Client: How can a small helical binder grip a surface where aromatic rings lie among charged side chains, covering the rings without stranding the charges? The target is the probable endolytic peptidoglycan transglycosylase RlpA from Aquifex aeolicus.

Target sequence: CSVKTSYKEKGRVYNGKCPEYAKVWVHYCPTKYAYTDRYQHLSKVKIVNPRNGKSVKISLRLNKKVRGICLPKRLKKYLGKPFLGKVYLLRCGENGVKKCPKYIRGYASWYGGKFHGRKTASGIRFNQHEYYAAHRYLPFGTLLEVKNLKNGRKVIVKVVDRGPYVRGRHLDLSYAAAKKLGMIRDGVIPFEAKVLRCGY

Starting binder: DESPSSEEYDRFFQHLLRKMSDFADDPKTRKLYKRLKKVYRRFLKNGNKITEEDEKEFSNIYKEFMKLFR

This is the structural model for those sequences.
């Protein structure tokens, strides 16, 4: 069943997890990428081991099941055994956005078809039957309550992809979201969206 | 009515090139990828500045790509 749950919260803007400085436990995992429960997905940080002064600049993938920061174990030889790291923020999220506006406005289109099953910019595989959106720069995981200004219909979508890259277009919606909004035949609609959550 | 900054365009180029690489099995996408790389090279040579002509070409490449897989 599609979501009948509407957010009744006023247009609250959330700041993502992007402390400028923090002391964070650093340990190692048998993974390709660094993971954290403390920063927006794809934030870039400088991590310093205060015991030896060695540091690394690295992007962090959000994983709620990780405590602190888990680095690829190939870095252990250089940085040393697990440590309480001094962590300096270089970039909040994939593109430096630390705060979302309360509302966004513009023109929305939709996509589906052969994009179904392909990777989005966030790394999630696109499912045209989920309520997903593409936006040029909003943090991945952002929840939007999108209103079709032609008919007043609404849908809540999650930003998982980047684009559109067409002048005058500001949001691309999954097929399911577009169908819920009654916009399939229109193709392009004017919209207003309330930002319900900024990032994950 | 927002023109992307140079930094935003650099990210757009990188995202679109990466997205097209996921469709490298398609010959038409490979041609679009080559066209996009040419625009990106000019962008980089111009000090991360996009001309109005190349902004149009970027948009056209994107539209063609989206039509292939719609």
């Amino acid at each position: 069943c599609s979501v009948k749950t509407s957010y009744k919260e006023k247009g609250r803007v959330y700041n993502g997890k992007c402390p400028e400085y923090a002391k964070v436990w650093v340990h190692y995992c048998p993974t390709k990428y660094a993971y954290t429960d403390r920063y927006q997905h794809l934030s870039k940080v400088k991590i310093v081991n205060p015991r030896n002064g060695k540091s690394v600049k690295i992007s962090l993938r959000l994983n709620k099941k990780v405590r602190g920061i888990c680095l690829p174990k190939r870095l252990k030889k250089y940085l040393g055994k697990p440590f309480l790291g001094k962590v300096y923020l270089l970039r909040c999220g994939e593109n430096g956005v630390k705060k979302c506006p309360k509302y966004i406005r513009g023109y929305a289109s939709w996509y589906g078809g052969k994009f179904h099953g392909r990777k989005t910019a966030s790394g999630i595989r696109f499912n045209q039957h989920e309520y997903y959106a593409a936006h040029r720069y909003l943090p991945f995981g952002t929840l939007l309550e999108v209103k079709n200004l032609k008919n007043g219909r609404k849908v809540i979508v999650k930003v998982v992809d980047r684009g559109p890259y067409v002048r005058g277009r500001h949001l691309d919606l999954s097929y399911a979201a577009a169908k819920k909004l009654g916009m399939i035949r229109d193709g392009v609609i004017p919209f207003e969206a309330k930002v319900l959550r900024c990032g994950y | 009515d927002e023109s992307p900054s140079s930094e935003e365009y650099d990210r757009f180029f990188q995202h679109l090139l990466r997205k097209m690489s996921d469709f490298a099995d398609d010959p038409k996408t490979r041609k679009l990828y080559k066209r996009l790389k040419k625009v990106y090279r000019r962008f980089l040579k111009n000090g991360n500045k996009i001309t109005e002509e190349d902004e149009k070409e970027f948009s056209n490449i994107y539209k063609e790509f989206m039509k292939l897989f719609r």

Consultant: This 70-residue minibinder approaches with helices 1 and 3, offering both nonpolar and charged side chains. All structures and binding changes here are computed predictions, unconfirmed by measurement. Each variant carries replacements in the best binder so far, the incumbent, and is compared with it.

Client: Gain, loss or no change from Phe69→Asn?

Consultant: A large predicted gain, making this the incumbent. Near the end of helix 3, both residues hydrogen-bond backbone to backbone with target Lys114 and rest against it and target Phe115. Binder Phe23 now reaches that lysine too. A smaller side chain may let the helix end settle, but such similar contacts hardly explain the size of the gain.

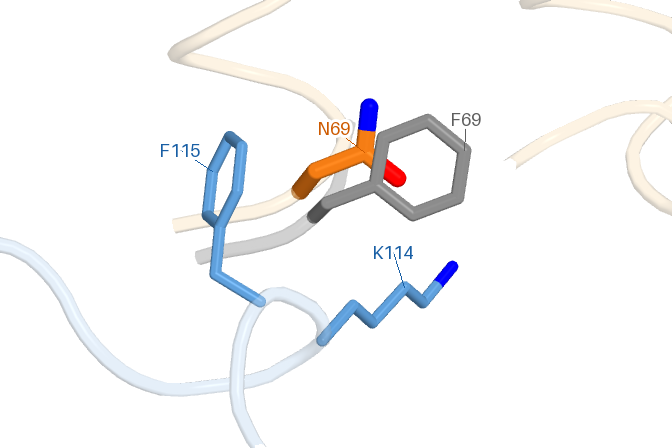
Phe69→Asn beside target Lys114 and Phe115, with the old side chain gray, the new one orange and target residues blue. Dashes in these pictures mark polar contacts in a single prediction; only those that persist from model to model count as bonds in the text.

Client: How does Met66→His + Leu68→Glu + Asn69→Val alter recognition of the target?

Consultant: Predicted recognition worsens sharply. On helix 3, position 66 still meets target Phe115 and position 68 still only grazes target Lys114, but Val69 loses the backbone bond to that lysine. The salt bridge from binder Asp25 to target Arg118 also goes. No single replacement can be blamed.

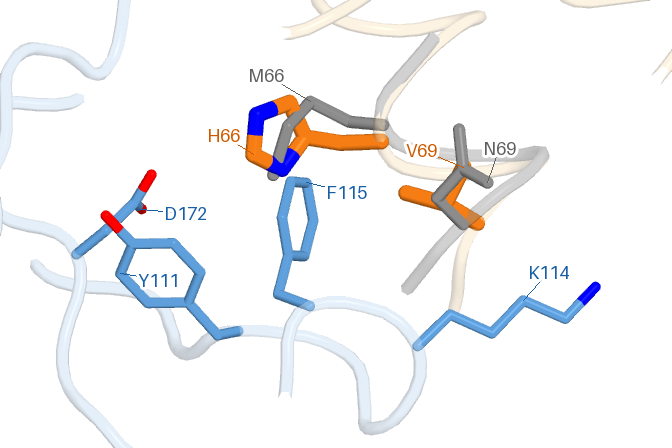
Asn69→Val and Met66→His with target Tyr111, Lys114, Phe115 and Asp172.

Client: What's the verdict on Phe12→Glu + His15→Tyr + Phe23→Leu?

Consultant: Unfavourable, with much weaker predicted binding and no reliable placement of the binder. In the incumbent's helix 1, Phe12 lies against target Arg136 and Tyr165, His15 meets target Glu94 and Arg162, and Phe23 covers target Lys114, Phe115 and Arg118. Removing both phenylalanine rings plausibly undermines that packing, though the three effects cannot be separated.

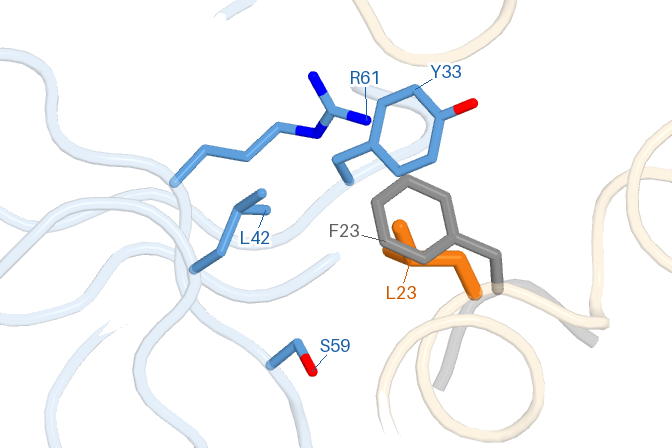
Phe23→Leu, with the old binder laid onto the new pose, near target Tyr33, Leu42, Ser59 and Arg61.

Client: Gain, loss or no change from Arg11→Asn?

Consultant: Essentially no predicted change, so the incumbent stays. This helix 1 position gives up a hydrogen bond to target Asn95 and touches target Ser2 instead. The arginine's contact appears dispensable, or offset by new ones near the start of the target chain.

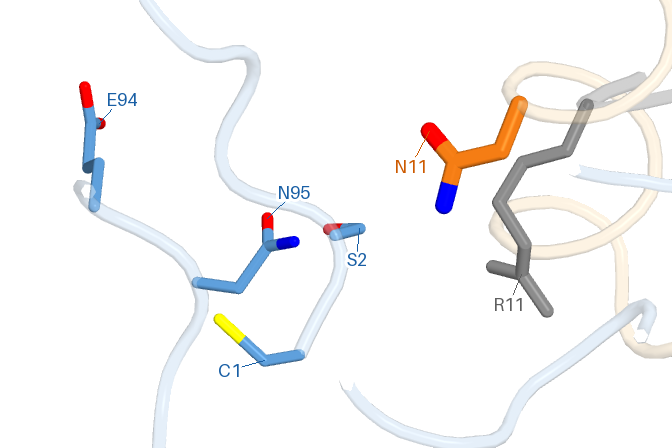
Arg11→Asn with target Cys1, Ser2, Glu94 and Asn95.

Client: How does Asn69→Gln affect recognition?

Consultant: Modelled recognition worsens. Gln69 keeps the backbone bond to target Lys114 and adds one to target Gly113, but no longer packs against the lysine. Binder His15 and Asp22 lose hydrogen bonds as well. An amide side chain alone is apparently not enough here.

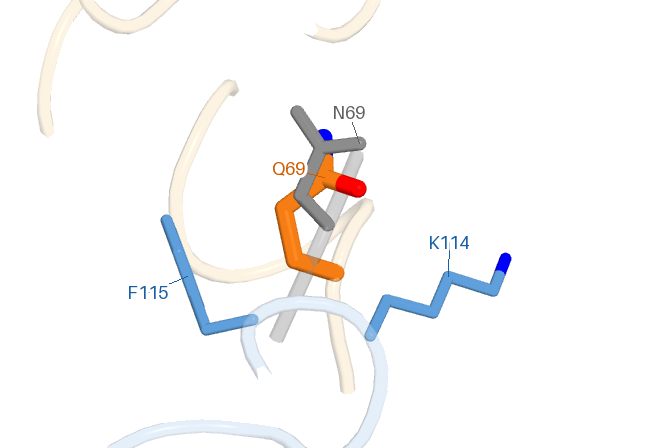
Asn69→Gln beside target Lys114 and Phe115.

Client: What's the verdict on Asp25→Gln?

Consultant: Unfavourable, with weaker predicted binding. In the loop after helix 1, Asp25 forms a salt bridge with target Arg118, which neutral glutamine scarcely contacts. Losing that charge pairing is the likely cost.

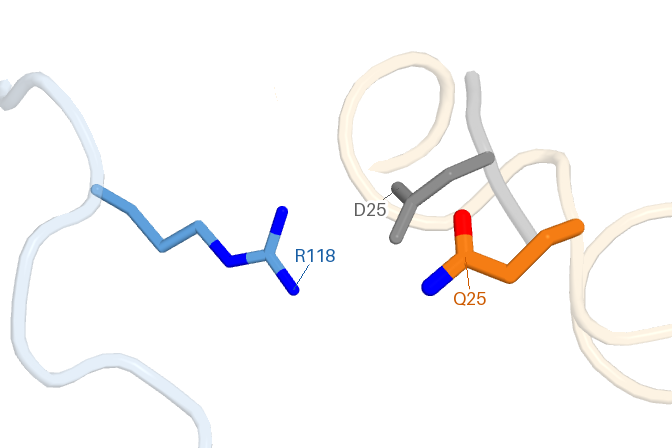
Asp25→Gln beside target Arg118.

Client: Gain, loss or no change from Lys19→His?

Consultant: A large predicted loss, leaving the binding arrangement uncertain. From helix 1, Lys19 lays its hydrocarbon stem on target Phe115 and pairs its charge with target Asp161. Histidine, shorter and mostly neutral, probably cannot do both jobs.

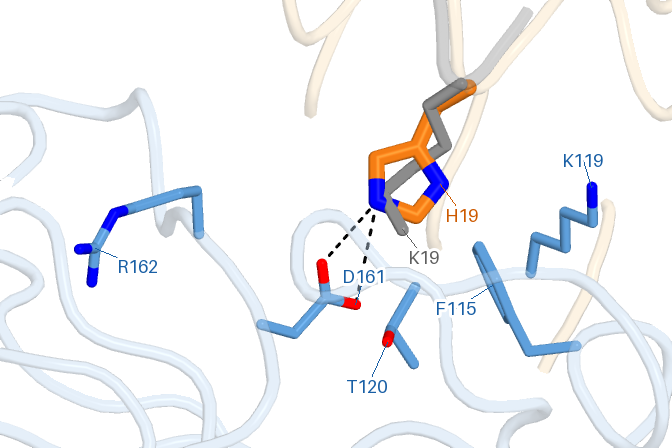
Lys19→His with target Phe115, Lys119, Thr120, Asp161 and Arg162.

Client: How does Phe12→Trp alter recognition?

Consultant: Predicted recognition is about the same, and the incumbent keeps Phe12. Either ring sits against target Arg136 and Tyr165, so the larger one finds no additional partner.

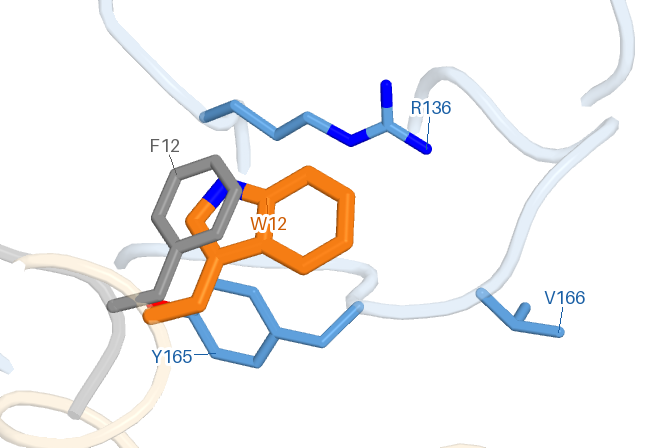
Phe12→Trp with target Arg136, Tyr165 and Val166.

Client: What's the verdict on His15→Asp + Met66→Lys + Asn69→Ile?

Consultant: Strongly unfavourable for predicted binding, with no dependable model of the complex. The replacements affect helix 1 beside target Arg162 and helix 3 beside target Lys114 and Phe115. Lysine adds positive charge near an already basic patch, and isoleucine branches close to the backbone, but either explanation is conjecture.

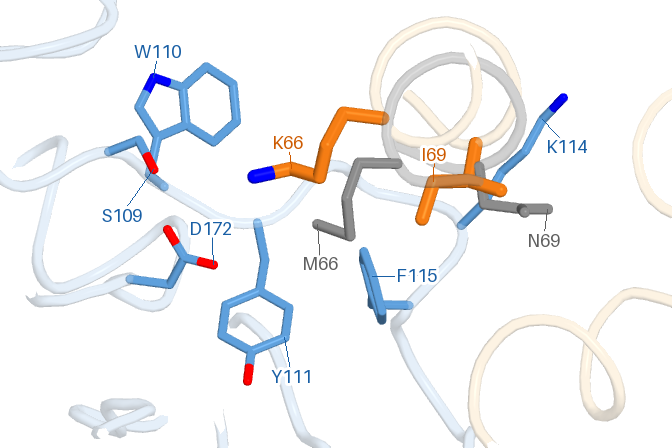
Asn69→Ile and Met66→Lys with target Trp110, Tyr111, Lys114, Phe115 and Asp172.

Client: Gain, loss or no change from Phe58→Trp + Tyr62→Ile + Leu68→Trp?

Consultant: A large computed loss. Along helix 3, Trp58 adds a hydrogen bond to the backbone of target Tyr165 and Trp68 engages target Lys114. Ile62, however, lacks the tyrosine's contact with target Pro164 and its bond to target Tyr165, while binder His15 loses its partners. New hydrogen bonds do not guarantee a better overall fit.

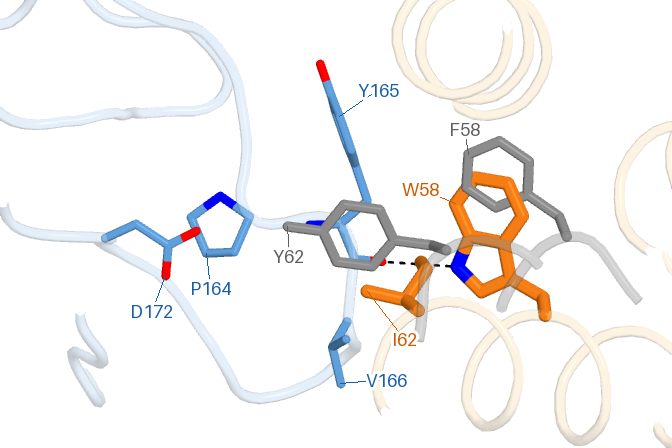
Tyr62→Ile and Phe58→Trp with target Pro164, Tyr165, Val166 and Asp172.

Client: How does Tyr62→His alter recognition?

Consultant: Predicted recognition improves, and this becomes the incumbent. Histidine still lies against target Pro164, Tyr165 and Val166, though without the tyrosine's hydrogen bond. Binder His15 and Leu16 now meet target Tyr165, and binder Ser59 meets target Val166. The smaller ring may let both helices close on this loop.

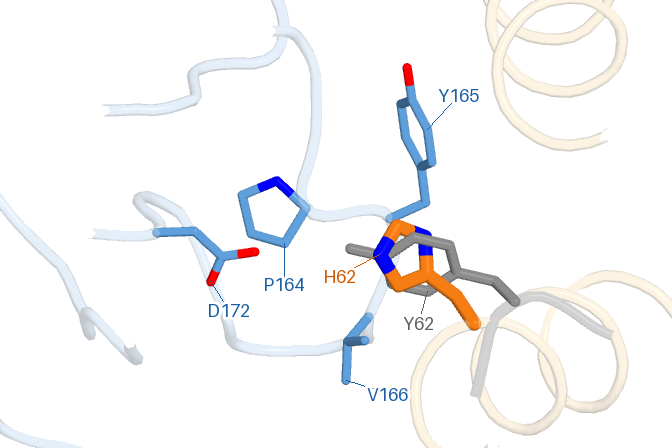
Tyr62→His with target Pro164, Tyr165, Val166 and Asp172.

Client: What's the verdict on Arg70→Gln?

Consultant: Neutral. Predicted binding is about the same, so Arg70 stays. This terminal residue leans on target Trp110, whereas glutamine only brushes it and target Gly112. Binder Asn69 also loses its backbone bond to target Lys114, suggesting some tolerance at this end.

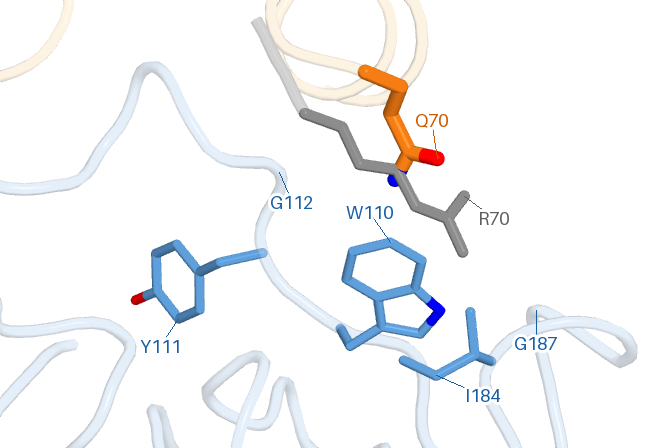
Arg70→Gln with target Trp110, Tyr111 and Gly112.

Client: Gain, loss or no change from Phe12→Trp on the present incumbent?

Consultant: A predicted loss. Phe12 now touches target Tyr137 as well as Arg136 and Tyr165, and tryptophan keeps only the latter pair. Binder Leu16 leaves target Tyr165, and binder Glu55 loses its salt bridge to target Arg167. A closer fit may leave less room for a ring tolerated earlier.

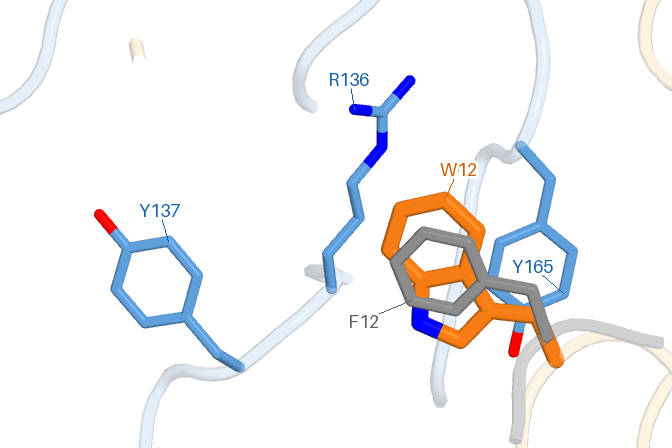
Phe12→Trp with target Arg136, Tyr137 and Tyr165.

Client: How does His15→Gln affect recognition?

Consultant: Modelled recognition worsens. Glutamine keeps the hydrogen bond to target Tyr165 and adds one to target Glu94, but stops packing against the tyrosine. Binder Ser59 also disengages from target Val166 and Arg167. A looser hold on that loop may outweigh the new bond.

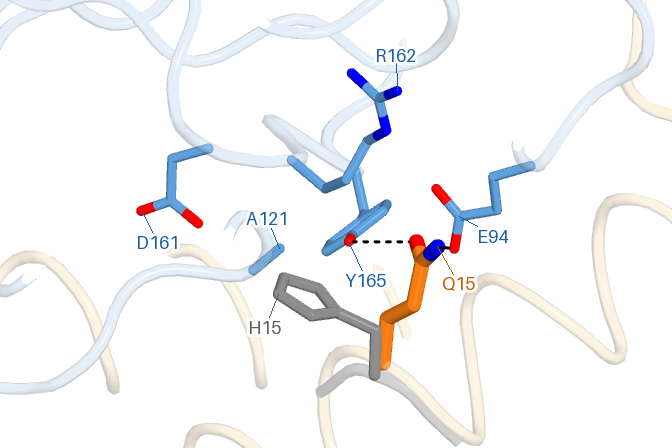
His15→Gln with target Glu94, Ala121, Asp161, Arg162 and Tyr165.

Client: What's the verdict on His15→Asp alone?

Consultant: Neutral for predicted binding, so the incumbent stands. Aspartate preserves both the hydrogen bond and the packing with target Tyr165, but leaves target Arg162 and sits near the like charge of target Asp161. A new bond from binder Arg18 to the backbone of target Lys119 may help compensate.

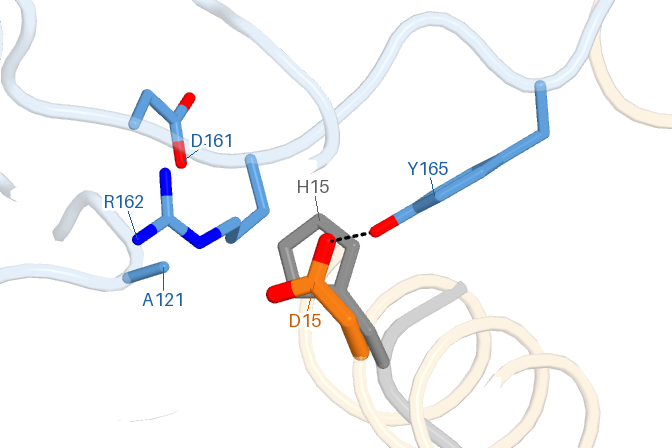
His15→Asp with target Ala121, Asp161, Arg162 and Tyr165.

Client: Gain, loss or no change from Ser59→Thr?

Consultant: A large predicted loss. On helix 3, serine nestles against target Val166 and Arg167 and hydrogen-bonds to the arginine's backbone. Threonine retains only the valine contact, and binder His62 parts from target Pro164. The spot seems too tight for an extra methyl group.

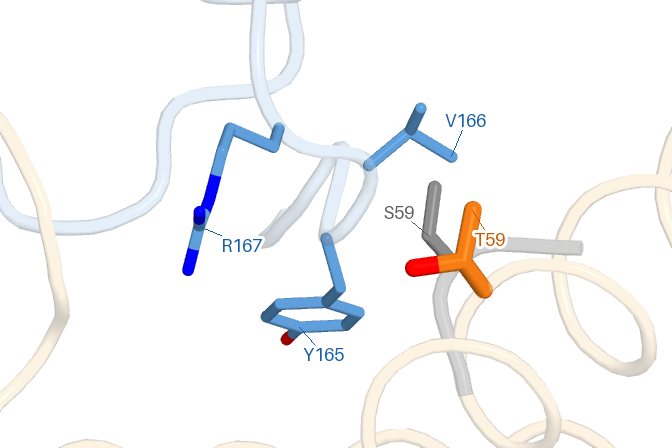
Ser59→Thr with target Tyr165, Val166 and Arg167.

Client: How does His15→Asp + Lys63→Leu + Asn69→Leu alter recognition?

Consultant: Predicted recognition improves, and all three enter the incumbent. Asp15 again holds target Tyr165. On helix 3, Leu63 keeps contact with target Val166 while removing a positive charge near target Arg169. Leu69 still lies against target Lys114 and Phe115, its backbone now bonding to target Gly113 as well as Lys114, although binder Phe65 and Met66 leave target Phe115. Since His15→Asp alone is neutral, the leucines probably contribute, but neither is isolated.

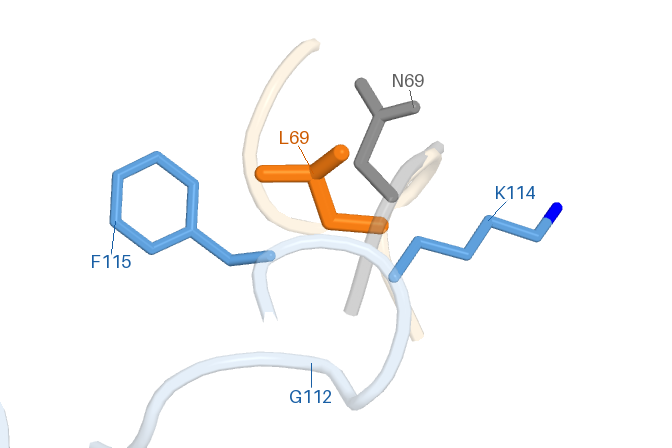
Asn69→Leu with target Gly112, Lys114 and Phe115.

Client: What's the verdict on Asp15→Glu?

Consultant: Unfavourable, with much weaker predicted binding. The longer acid touches target Ala121 and loses both its hydrogen bond and its packing with target Tyr165, yet remains near target Asp161. It seems to keep the repulsion without the compensation. Binder Ser59 and Leu63 also lose contact with target Val166.

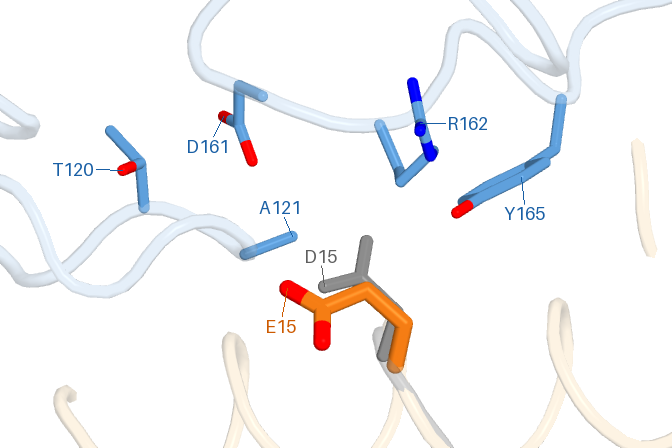
Asp15→Glu with target Thr120, Ala121, Asp161, Arg162 and Tyr165.

Client: Which design comes out best overall?

Consultant: The one carrying His15→Asp + Tyr62→His + Lys63→Leu + Phe69→Leu relative to the start. Its predicted binding is far better, and its interface is modelled with confidence.

Its sequence: DESPSSEEYDRFFQDLLRKMSDFADDPKTRKLYKRLKKVYRRFLKNGNKITEEDEKEFSNIHLEFMKLLR

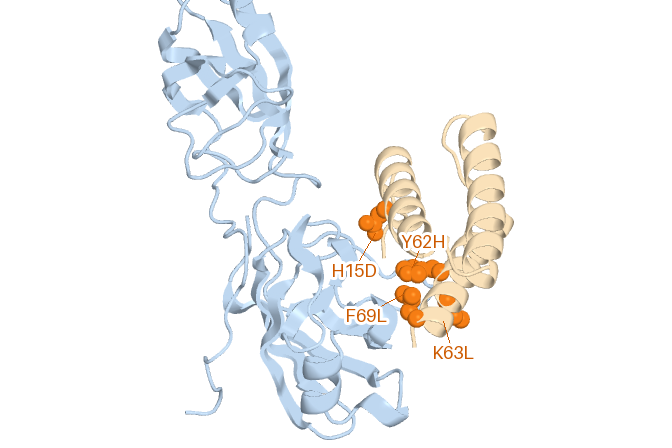
The whole final complex, with the target pale blue, the binder pale orange and side chains that differ from the start as orange spheres.

Client: So what does this target want from a binder?

Consultant: The predictions favour a close fit around the target loop from Pro164 to Arg167. On the binder, that means a compact histidine ring at 62, a small hydrogen-bonding serine at 59 and phenylalanine at 12, with Leu16 and Phe58 helping to surround target Tyr165. Binder position 15 does best when it both packs against and hydrogen-bonds to that tyrosine, as histidine and aspartate can.

They also favour matched charges. Binder Lys19 should stay paired with target Asp161, and an acid at binder position 25 helps where it reaches target Arg118. Leucine at binder position 63 plausibly avoids repulsion from target Arg169. Around target Lys114 and Phe115, the favoured arrangement is binder Phe23 plus a helix end that offers backbone hydrogen bonds, with asparagine at 69 or, alongside its companion replacements, leucine.

The predictions argue against histidine at binder position 19 and against modest enlargements where the fit looks close: threonine at 59, glutamate at 15, glutamine in place of Asn69, and tryptophan at 12 once His62 is present.